Redesigning a minibinder against a ribosomal protein acetyltransferase

The target is the [ribosomal protein bS18]-alanine N-acetyltransferase from Leptotrichiaceae, or possibly one domain of it. The binding site spreads across several of its strands and the neighbouring loops, mixing hydrophobic patches with charged and polar groups.

Target sequence: MNEKEIEEILELHNKNFLDKKRYEEIVSMYKNPNYLIFSIYEEELVGYIIIHDSFDCYELFEIAVKEKFRNKGYAQQLLYNIPDDKNTFLEVSEKNIAAIKLYEKIGFEKISIRKKYYLDGSNALIMKK

Starting minibinder, 83 residues: MARIVEVRMEEIDRNEETGLRVFDYFVRLDDGREIVGLFFYQDGKPSITVRSNPDEPSSGPPFSREELRAALEALRALAEALQ

Here is the predicted structure of the unmutated complex.
Amino acid sequence: MNEKEIEEILELHNKNFLDKKRYEEIVSMYKNPNYLIFSIYEEELVGYIIIHDSFDCYELFEIAVKEKFRNKGYAQQLLYNIPDDKNTFLEVSEKNIAAIKLYEKIGFEKISIRKKYYLDGSNALIMKK
Amino acid sequence: MARIVEVRMEEIDRNEETGLRVFDYFVRLDDGREIVGLFFYQDGKPSITVRSNPDEPSSGPPFSREELRAALEALRALAEALQ
Repeated sequence: MNEKEIEEILELHNKNFLDKKRYEEIVSMYKNPNYLIFSIYEEELVGYIIIHDSFDCYELFEIAVKEKFRNKGYAQQLLYNIPDDKNTFLEVSEKNIAAIKLYEKIGFEKISIRKKYYLDGSNALIMKK
Repeated sequence: MARIVEVRMEEIDRNEETGLRVFDYFVRLDDGREIVGLFFYQDGKPSITVRSNPDEPSSGPPFSREELRAALEALRALAEALQ
């Protein structure tokens, strides 16, 4: 377990998501065998993916790419770390058109919707591959 | 390993063609954690998400491996009872 990597993932997480985390929460994910964590480096952290393994399926738990590395194929590269031996589920805001298009490109399909899931009133799309 | 002391779920969607059922779930553990997410059930196969909605986050760290197994068993049983 690399302390520098954990700090970089923590910083990127806290820049991109409302549910701010502490260092020890990232450490606990690395120690938890339910989580598969992969990252891309080019002198610095480019992005990461966290996959949750629930025995019969995977969940795309979280994915983030630093702003300066976006739209260069890194998110797609991270998504290829998801193993293909089981179905994978994800939730994504209906307003996140770019993410939805990327997920569709790699084989995810919309299977359900959660109405008014977020405080801003937006729906969450549930997708499966 | 904490033990499950409360389980609730509500079916929020169902695909009649595939038989997929989708539920909101809530699990309380005896150490005070409250974990929420989605539970999917199709052809006897359970699936779960554990990512918290940032607007309604879980109150602690996610399930351990053994806690996850117990939660899946409890949610499957409840989904079968709610047919």

Nothing here is measured: the complexes are predicted, and every effect on binding is judged from those computed structures.

At the start, the binder's strands lie against target residues including Phe89, Ile111 and Arg114, while its helix rests on target Phe55. Each variant is made from, and compared with, the parent sequence, meaning the best design so far. Mutations are carried forward only when the variant improves on that parent.

What happens when the binder takes Asp13Thr, Thr49His and Leu72Ile together? It is predicted to bind far more weakly. In the parent, Asp13 hydrogen-bonds to target Ser112, Thr49 lies against target Glu59, and Leu72 in the helix touches target Phe55. The variant cannot be placed reliably on the target, so its contacts are unknown and no single mutation can be blamed.

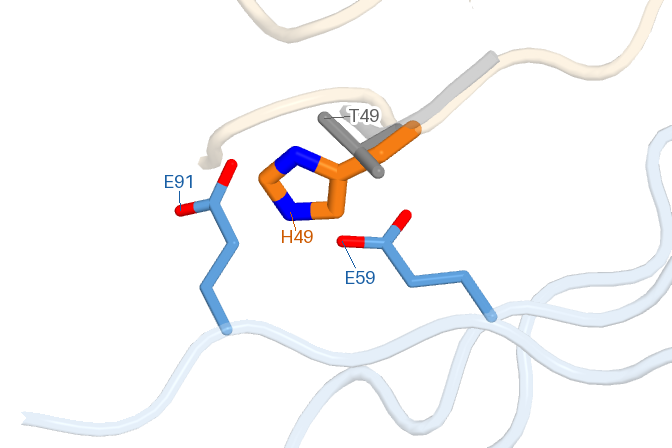
Thr49His near target Glu59 and Glu91, overlaid on the parent's pose, with the old side chain gray, the new one orange and target residues blue. In every panel, a dashed line is a polar contact in that particular model; the description keeps to bonds found in a majority of the models.

How do Pro46Ala, Ile48Val and Leu68Glu fare? They make a poorer predicted binder. In the fourth strand, Ala46 and Val48 gain backbone hydrogen bonds to target Asp56 and Ser54, respectively. In the helix, Leu68 sits against target His52, Ser54 and Phe55, whereas Glu68 keeps Phe55 and hydrogen-bonds to target Asn34 and His52. Partly burying a charge may cost more than these bonds return, though the strand mutations could also be responsible.

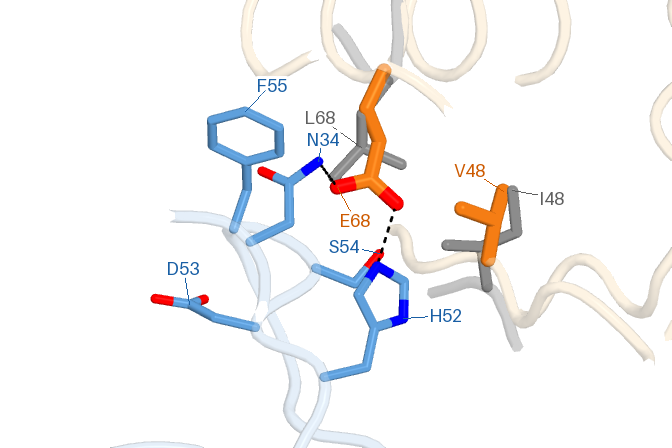
Leu68Glu and Ile48Val with target Asn34, His52, Ser54 and Phe55.

What about Ile12Glu, Thr49Arg and Arg65His? By the model, this variant is much less likely to bind. Position 12 still touches target Arg114, and Arg49 gains a salt bridge to target Glu91, although binder Ser47 leaves target Phe89. In the helix, His65 keeps hydrogen bonds to the target but lacks the salt bridge that Arg65 makes with target Asp53. That loss is a plausible contributor, but it is not tested alone.

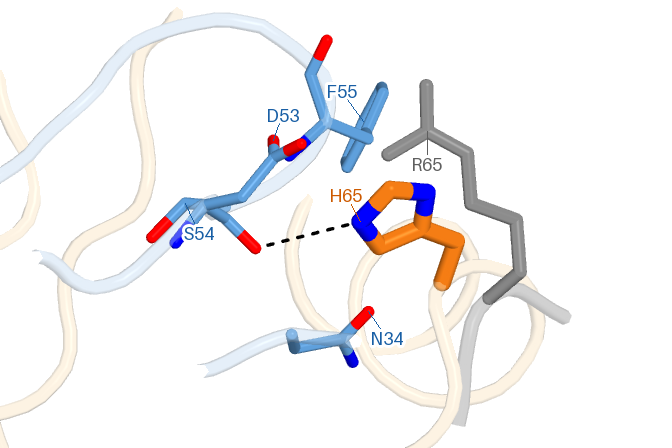
Arg65His with target Asn34, Asp53 and Phe55, the parent overlaid on the variant's pose.

Where do Asp13Ser, Asp55Tyr and Phe63Ser lead? Predicted binding becomes much weaker. The parent uses Asp13 to bond with target Ser112, loop residue Asp55 to bond with the backbone of target Leu119, and the backbone of Phe63 to hold target Asn32 and Asn34. No trustworthy arrangement emerges for the variant, leaving it unclear which change matters.

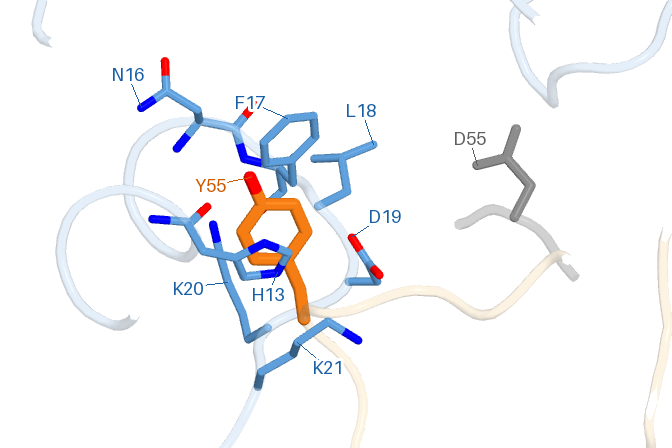
Asp55Tyr overlaid on the parent's pose, near target His13 and Asn16 through Lys21.

What does Val50Pro do on its own? The variant is predicted to bind more tightly and becomes the parent sequence. Val50, in the fourth strand, touches target His52 and Phe61 and makes a backbone hydrogen bond to target Glu59. Proline, which has no backbone NH, gives up that bond but keeps the ring contacts and adds target Tyr35. Its compact ring probably suits this aromatic patch. Elsewhere, binder Gln42 gains a hydrogen bond to target Lys128, and binder Lys45 and Pro46 settle against target Asp56.

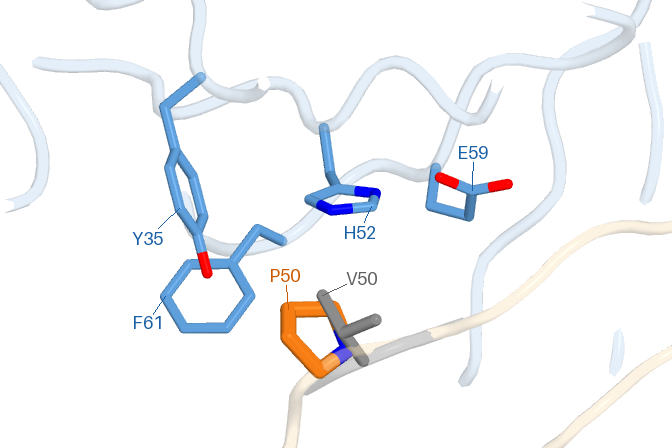
Val50Pro with target Tyr35, His52, Glu59 and Phe61.

How does the design respond to Arg65Ile? It becomes a far poorer predicted binder. Arg65 lies along target Pro33 and Phe55, hydrogen-bonds to target Asn34, and engages target Asp53 through both its backbone and its charge. Isoleucine retains only the Phe55 contact, and the binder shifts. This spot appears to favor arginine's long, greasy stem and charged tip, a combination that a short hydrocarbon cannot supply.

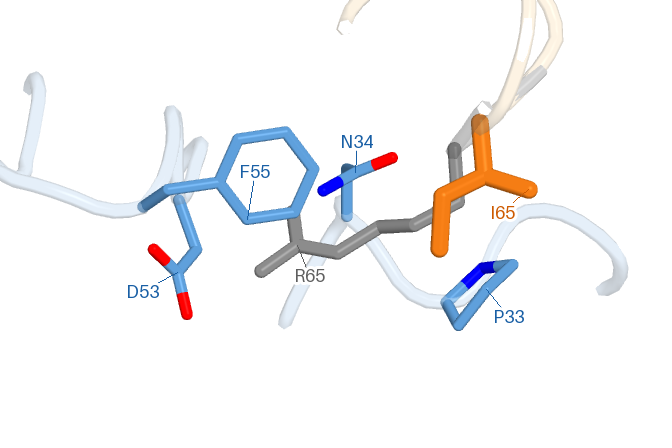
Arg65Ile with target Pro33, Asn34, Asp53 and Phe55.

What comes of Met9Ile, Glu56Arg and Pro61Leu? The result is a better predicted binder, and all three mutations are carried forward. Position 9 in the first strand and position 56 in a loop have no persistent contact with the target before or after. Loop residue Leu61 only grazes target Ser28, where proline made no lasting contact. The contacts do not explain this gain.

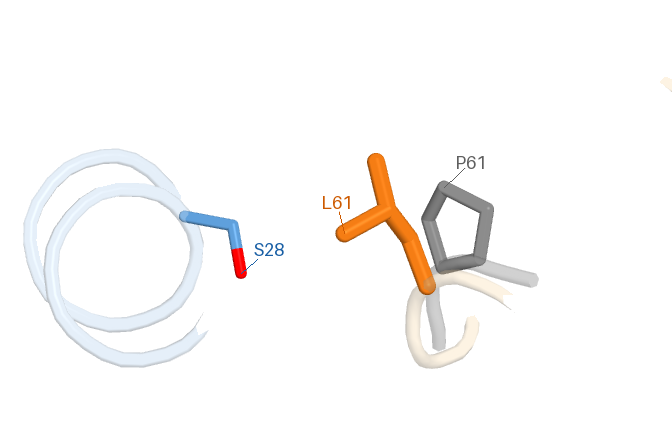
Pro61Leu beside target Ser28.

Suppose Asp24Ile, Thr49Gln and Arg51Val are combined: what follows? The model makes binding far less likely. In the parent's strands, Asp24 forms a salt bridge with target Arg114, Arg51 forms another with target Glu91, and Thr49 brushes target Glu59. Hydrophobic replacements cannot preserve those charge pairs, but with no dependable structure for the variant, that explanation remains a guess.

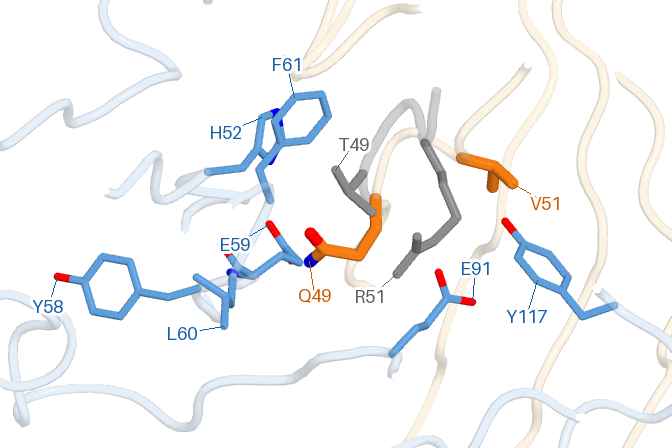
Arg51Val and Thr49Gln overlaid on the parent's pose, with target Glu59, Phe61, Glu91 and Tyr117.

What is the effect of Gln42Lys? This variant is predicted to bind more weakly. Gln42, in the third strand, hydrogen-bonds to target Lys128, while Lys42 finds no stable partner. Glutamine's amide oxygen can accept a bond from lysine. Another lysine cannot, and is probably repelled by the like charge.

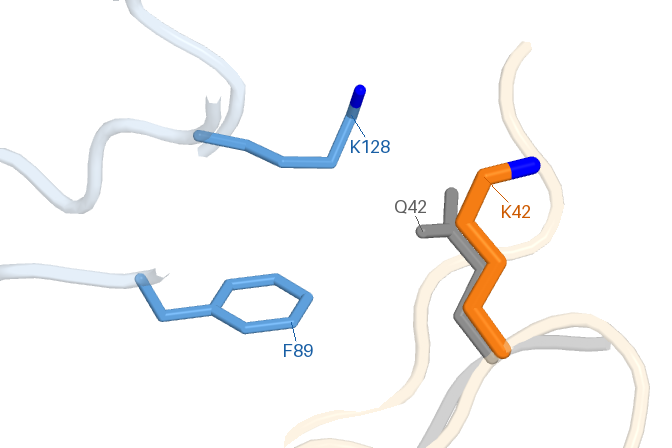
Gln42Lys with target Phe89 and Lys128.

And if Arg51Asp reverses a charge in the fourth strand? Predicted binding is about the same, so the parent is retained. The salt bridge to target Glu91 disappears and Asp51 only skims target Phe61, while binder Asn53 gains contact with target Tyr117. Either the new contact compensates or the bridge contributes little, as often happens when water competes for charged groups.

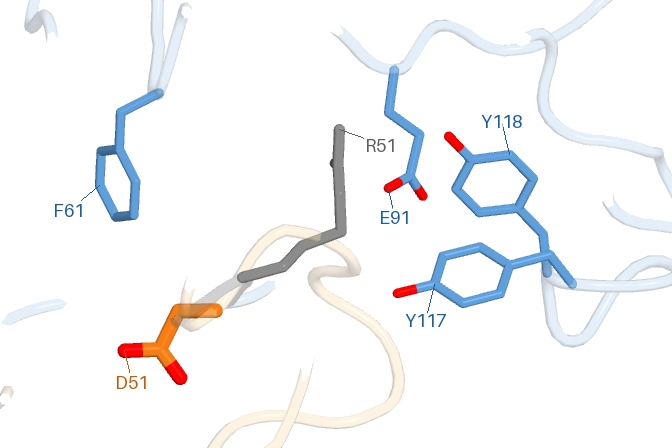
Arg51Asp with target Phe61, Glu91, Tyr117 and Tyr118.

How do Ile12Gln and Leu20Ile compare with the parent? Together they make the design more likely to bind, by the model, and both join the parent sequence. These strand positions keep their partners: target Arg114 for position 12, and target Phe89 and Ile111 for position 20. The gains lie elsewhere, as binder Thr18, Ser47 and Thr49 meet target Ile111, Glu59 and Phe61, respectively, although binder Val22 leaves target Ile126. The sheet may sit more snugly, but neither mutation can take the credit alone.

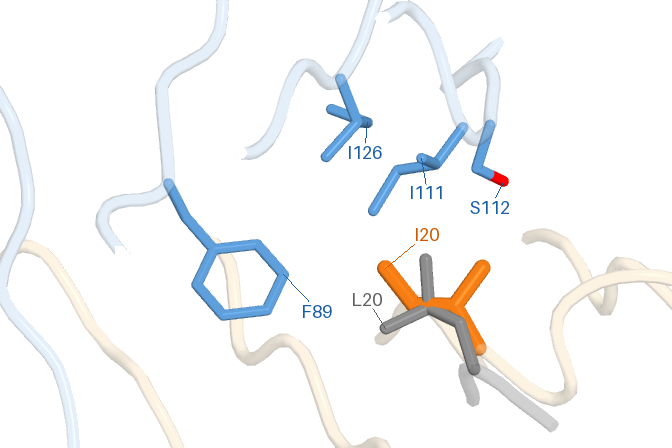
Leu20Ile with target Phe89, Ile111, Ser112 and Ile126.

What if Pro50Phe, Leu61His and Leu68His bring in aromatic rings? The variant is a much poorer predicted binder. Phe50 keeps target His52 and adds target Ser54 and a backbone bond to target Glu59, while position 61 moves from target Ser28 to His52. His68 keeps target Phe55 but trades leucine's contacts with target Asn34 and His52 for hydrogen bonds to Ser54 and Asp56. The binder shifts, and its Thr18, Ile20 and Leu38 lose target Ile111, Phe89 and Tyr117, respectively. The local gains seem to come at the expense of the wider fit.

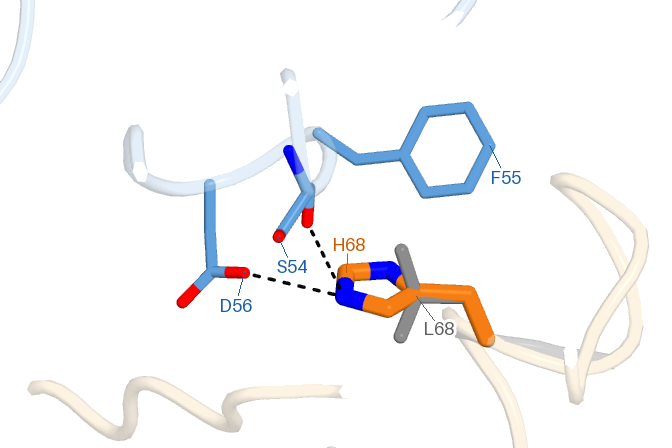
Leu68His with target Ser54, Phe55 and Asp56, the parent overlaid on the variant's pose.

What do Leu38Ile and Arg51Ile change? They weaken predicted binding. Leu38, in the third strand, reaches target Glu91, Arg114 and Tyr117, but Ile38 reaches only Tyr117. Ile51 loses arginine's bonds to target Glu91 and the Phe61 backbone, and the binder moves. Since aspartate was tolerated at position 51 in an earlier parent, the altered branching at 38 is a reasonable suspect, though isoleucine at 51 may carry its own cost.

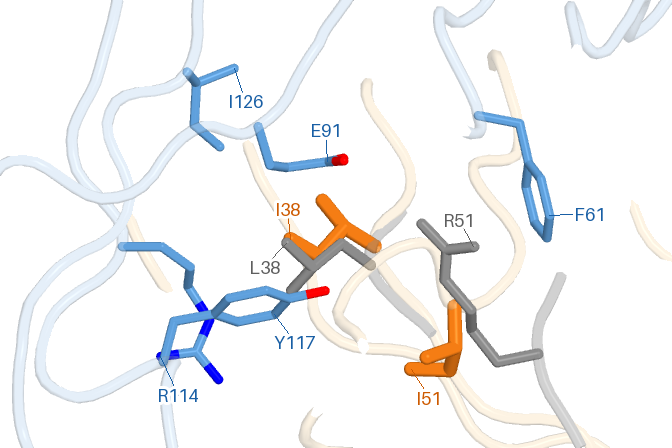
Leu38Ile and Arg51Ile with target Phe61, Glu91, Arg114 and Tyr117.

What happens with Phe63Ala alone? The design is predicted to bind much more weakly. This loop residue keeps its backbone hydrogen bonds to target Asn32 and Asn34, so its direct contacts do not account for the result. However, the binder repositions, and its Thr18, Ile20 and Leu38 again lose target contacts. The phenyl ring may support the binder's own shape and thereby align distant parts of the interface.

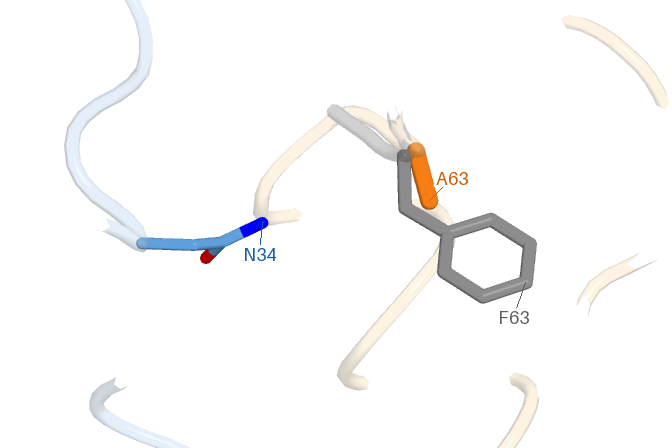
Phe63Ala beside target Asn34.

How does the pair Phe40Leu and Phe63Tyr turn out? Binding is far less likely, according to the model. Leu40, in the third strand, still touches target Phe89 and Ile126, and Tyr63 keeps the backbone bonds to target Asn32 and Asn34. Yet binder Thr18, Gln42 and Ser47 each lose a target contact. Leucine may cover the hydrophobic patch less fully, or tyrosine's hydroxyl may disturb the loop, and this variant cannot separate the two.

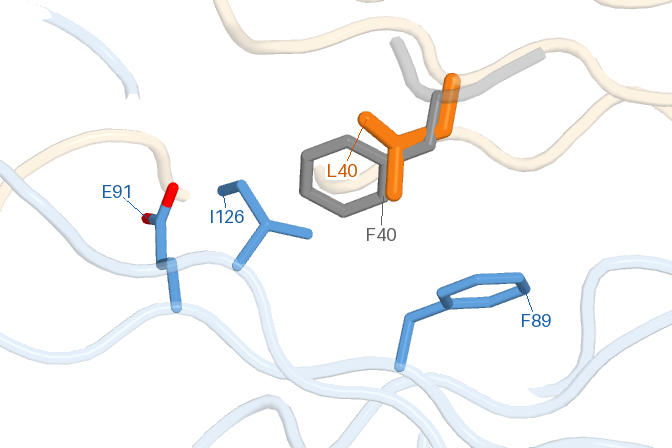
Phe40Leu with target Phe89, Glu91 and Ile126.

What of the loop mutations Pro57Arg, Ser59Thr and Phe63Ala? They yield a far poorer predicted binder. Position 57 has no lasting target contact either way, Thr59 loses serine's backbone bond to target Arg22, and Ala63 retains its backbone bonds. Binder Thr18, Ile20 and Leu38 lose the same contacts as with Phe63Ala alone, suggesting that this mutation could account for much of the decline.

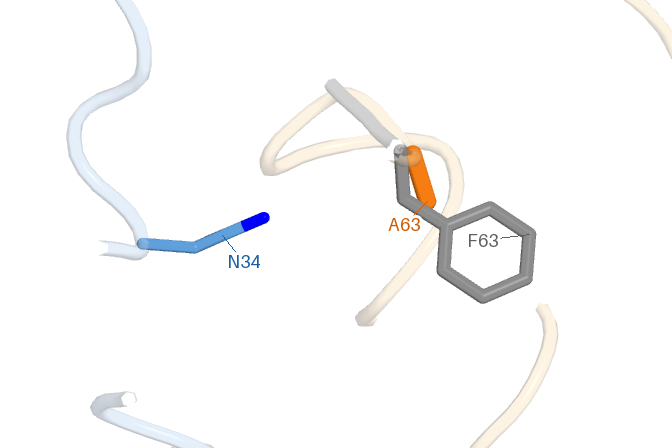
Phe63Ala in this variant, with target Asn34.

Where do Asp24Glu and Arg65Leu leave the design? It is expected to bind far more weakly. Glu24 preserves the charge that pairs with target Arg114 but lengthens the side chain, while Leu65 cannot reproduce arginine's side-chain bonds to target Asn34 and Asp53. The modelled complex is too uncertain to read, although the result for Arg65Ile points toward position 65.

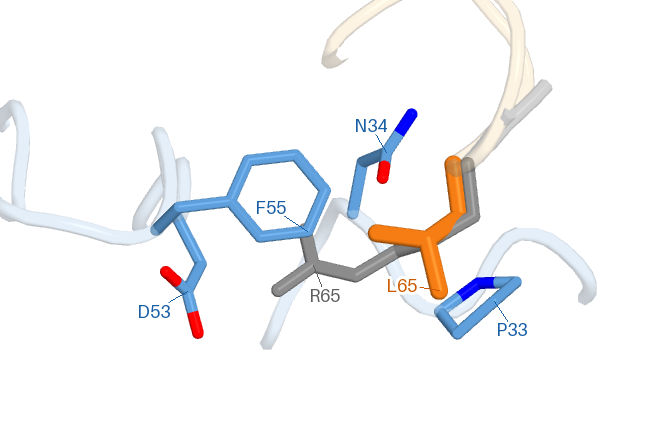
Arg65Leu overlaid on the parent's pose, with target Pro33, Asn34, Asp53 and Phe55.

What does Gln42Arg bring? The variant is less likely to bind, by the model. Arg42 gives up the hydrogen bond to target Lys128 and makes only glancing contact with target Asn87, while binder Ile48 loses its backbone bond to target Ser54. As with lysine, a positive side chain seems ill suited to facing target Lys128.

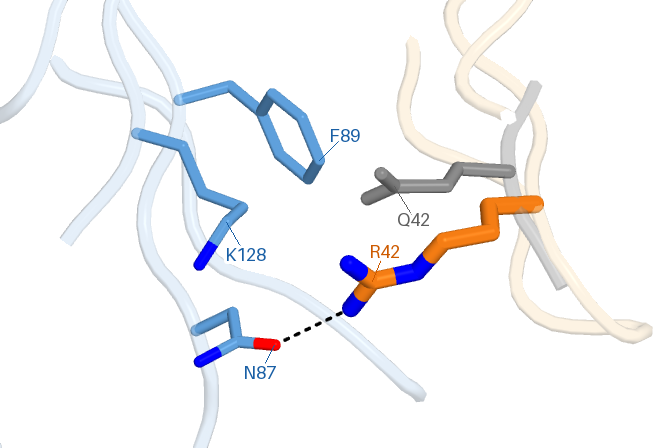
Gln42Arg with target Asn87, Phe89 and Lys128.

The best design overall carries Met9Ile, Ile12Gln, Leu20Ile, Val50Pro, Glu56Arg and Pro61Leu. It is a far better predicted binder than the starting design, and its interface is modelled with confidence.

Final sequence: MARIVEVRIEEQDRNEETGIRVFDYFVRLDDGREIVGLFFYQDGKPSITPRSNPDRPSSGLPFSREELRAALEALRALAEALQ

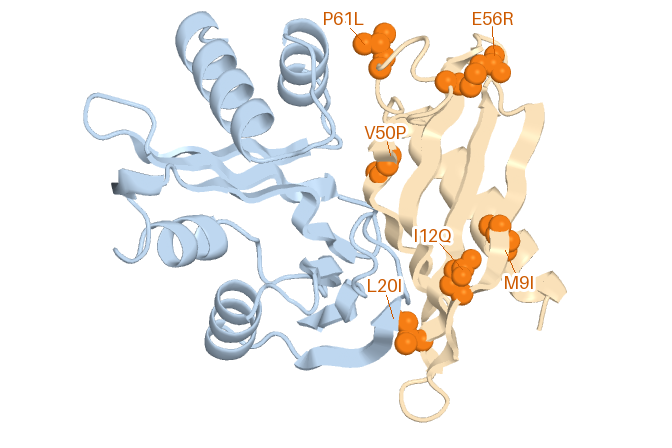
The final complex, with the target pale blue, the binder pale orange and the side chains that differ from the start as orange spheres.

What, then, does this target want from a binder? The clearest lessons come from single mutations. The predictions favor arginine at binder position 65 to engage target Asn34, Asp53 and Phe55, proline at 50 beside target His52, and a neutral hydrogen-bond acceptor, glutamine, at 42 opposite target Lys128. They also favor phenylalanine at 63, even though it bonds to the target through its backbone.

With less certainty, because the evidence comes from combined mutations, they favor a hydrophobic face of binder Ile20, Leu38 and Phe40 over target Phe89, Ile111, Tyr117 and Ile126. The same holds for leucines at 68 and 72 around target Phe55, and for aspartates at 13 and 24 facing target Ser112 and Arg114. Position 51 appears more forgiving, at least of aspartate.

The predictions argue against a positive charge at 42, a small side chain at 63 or a purely hydrophobic one at 65. They also caution against adding local hydrogen bonds at the cost of the fit across the binder's sheet and helix.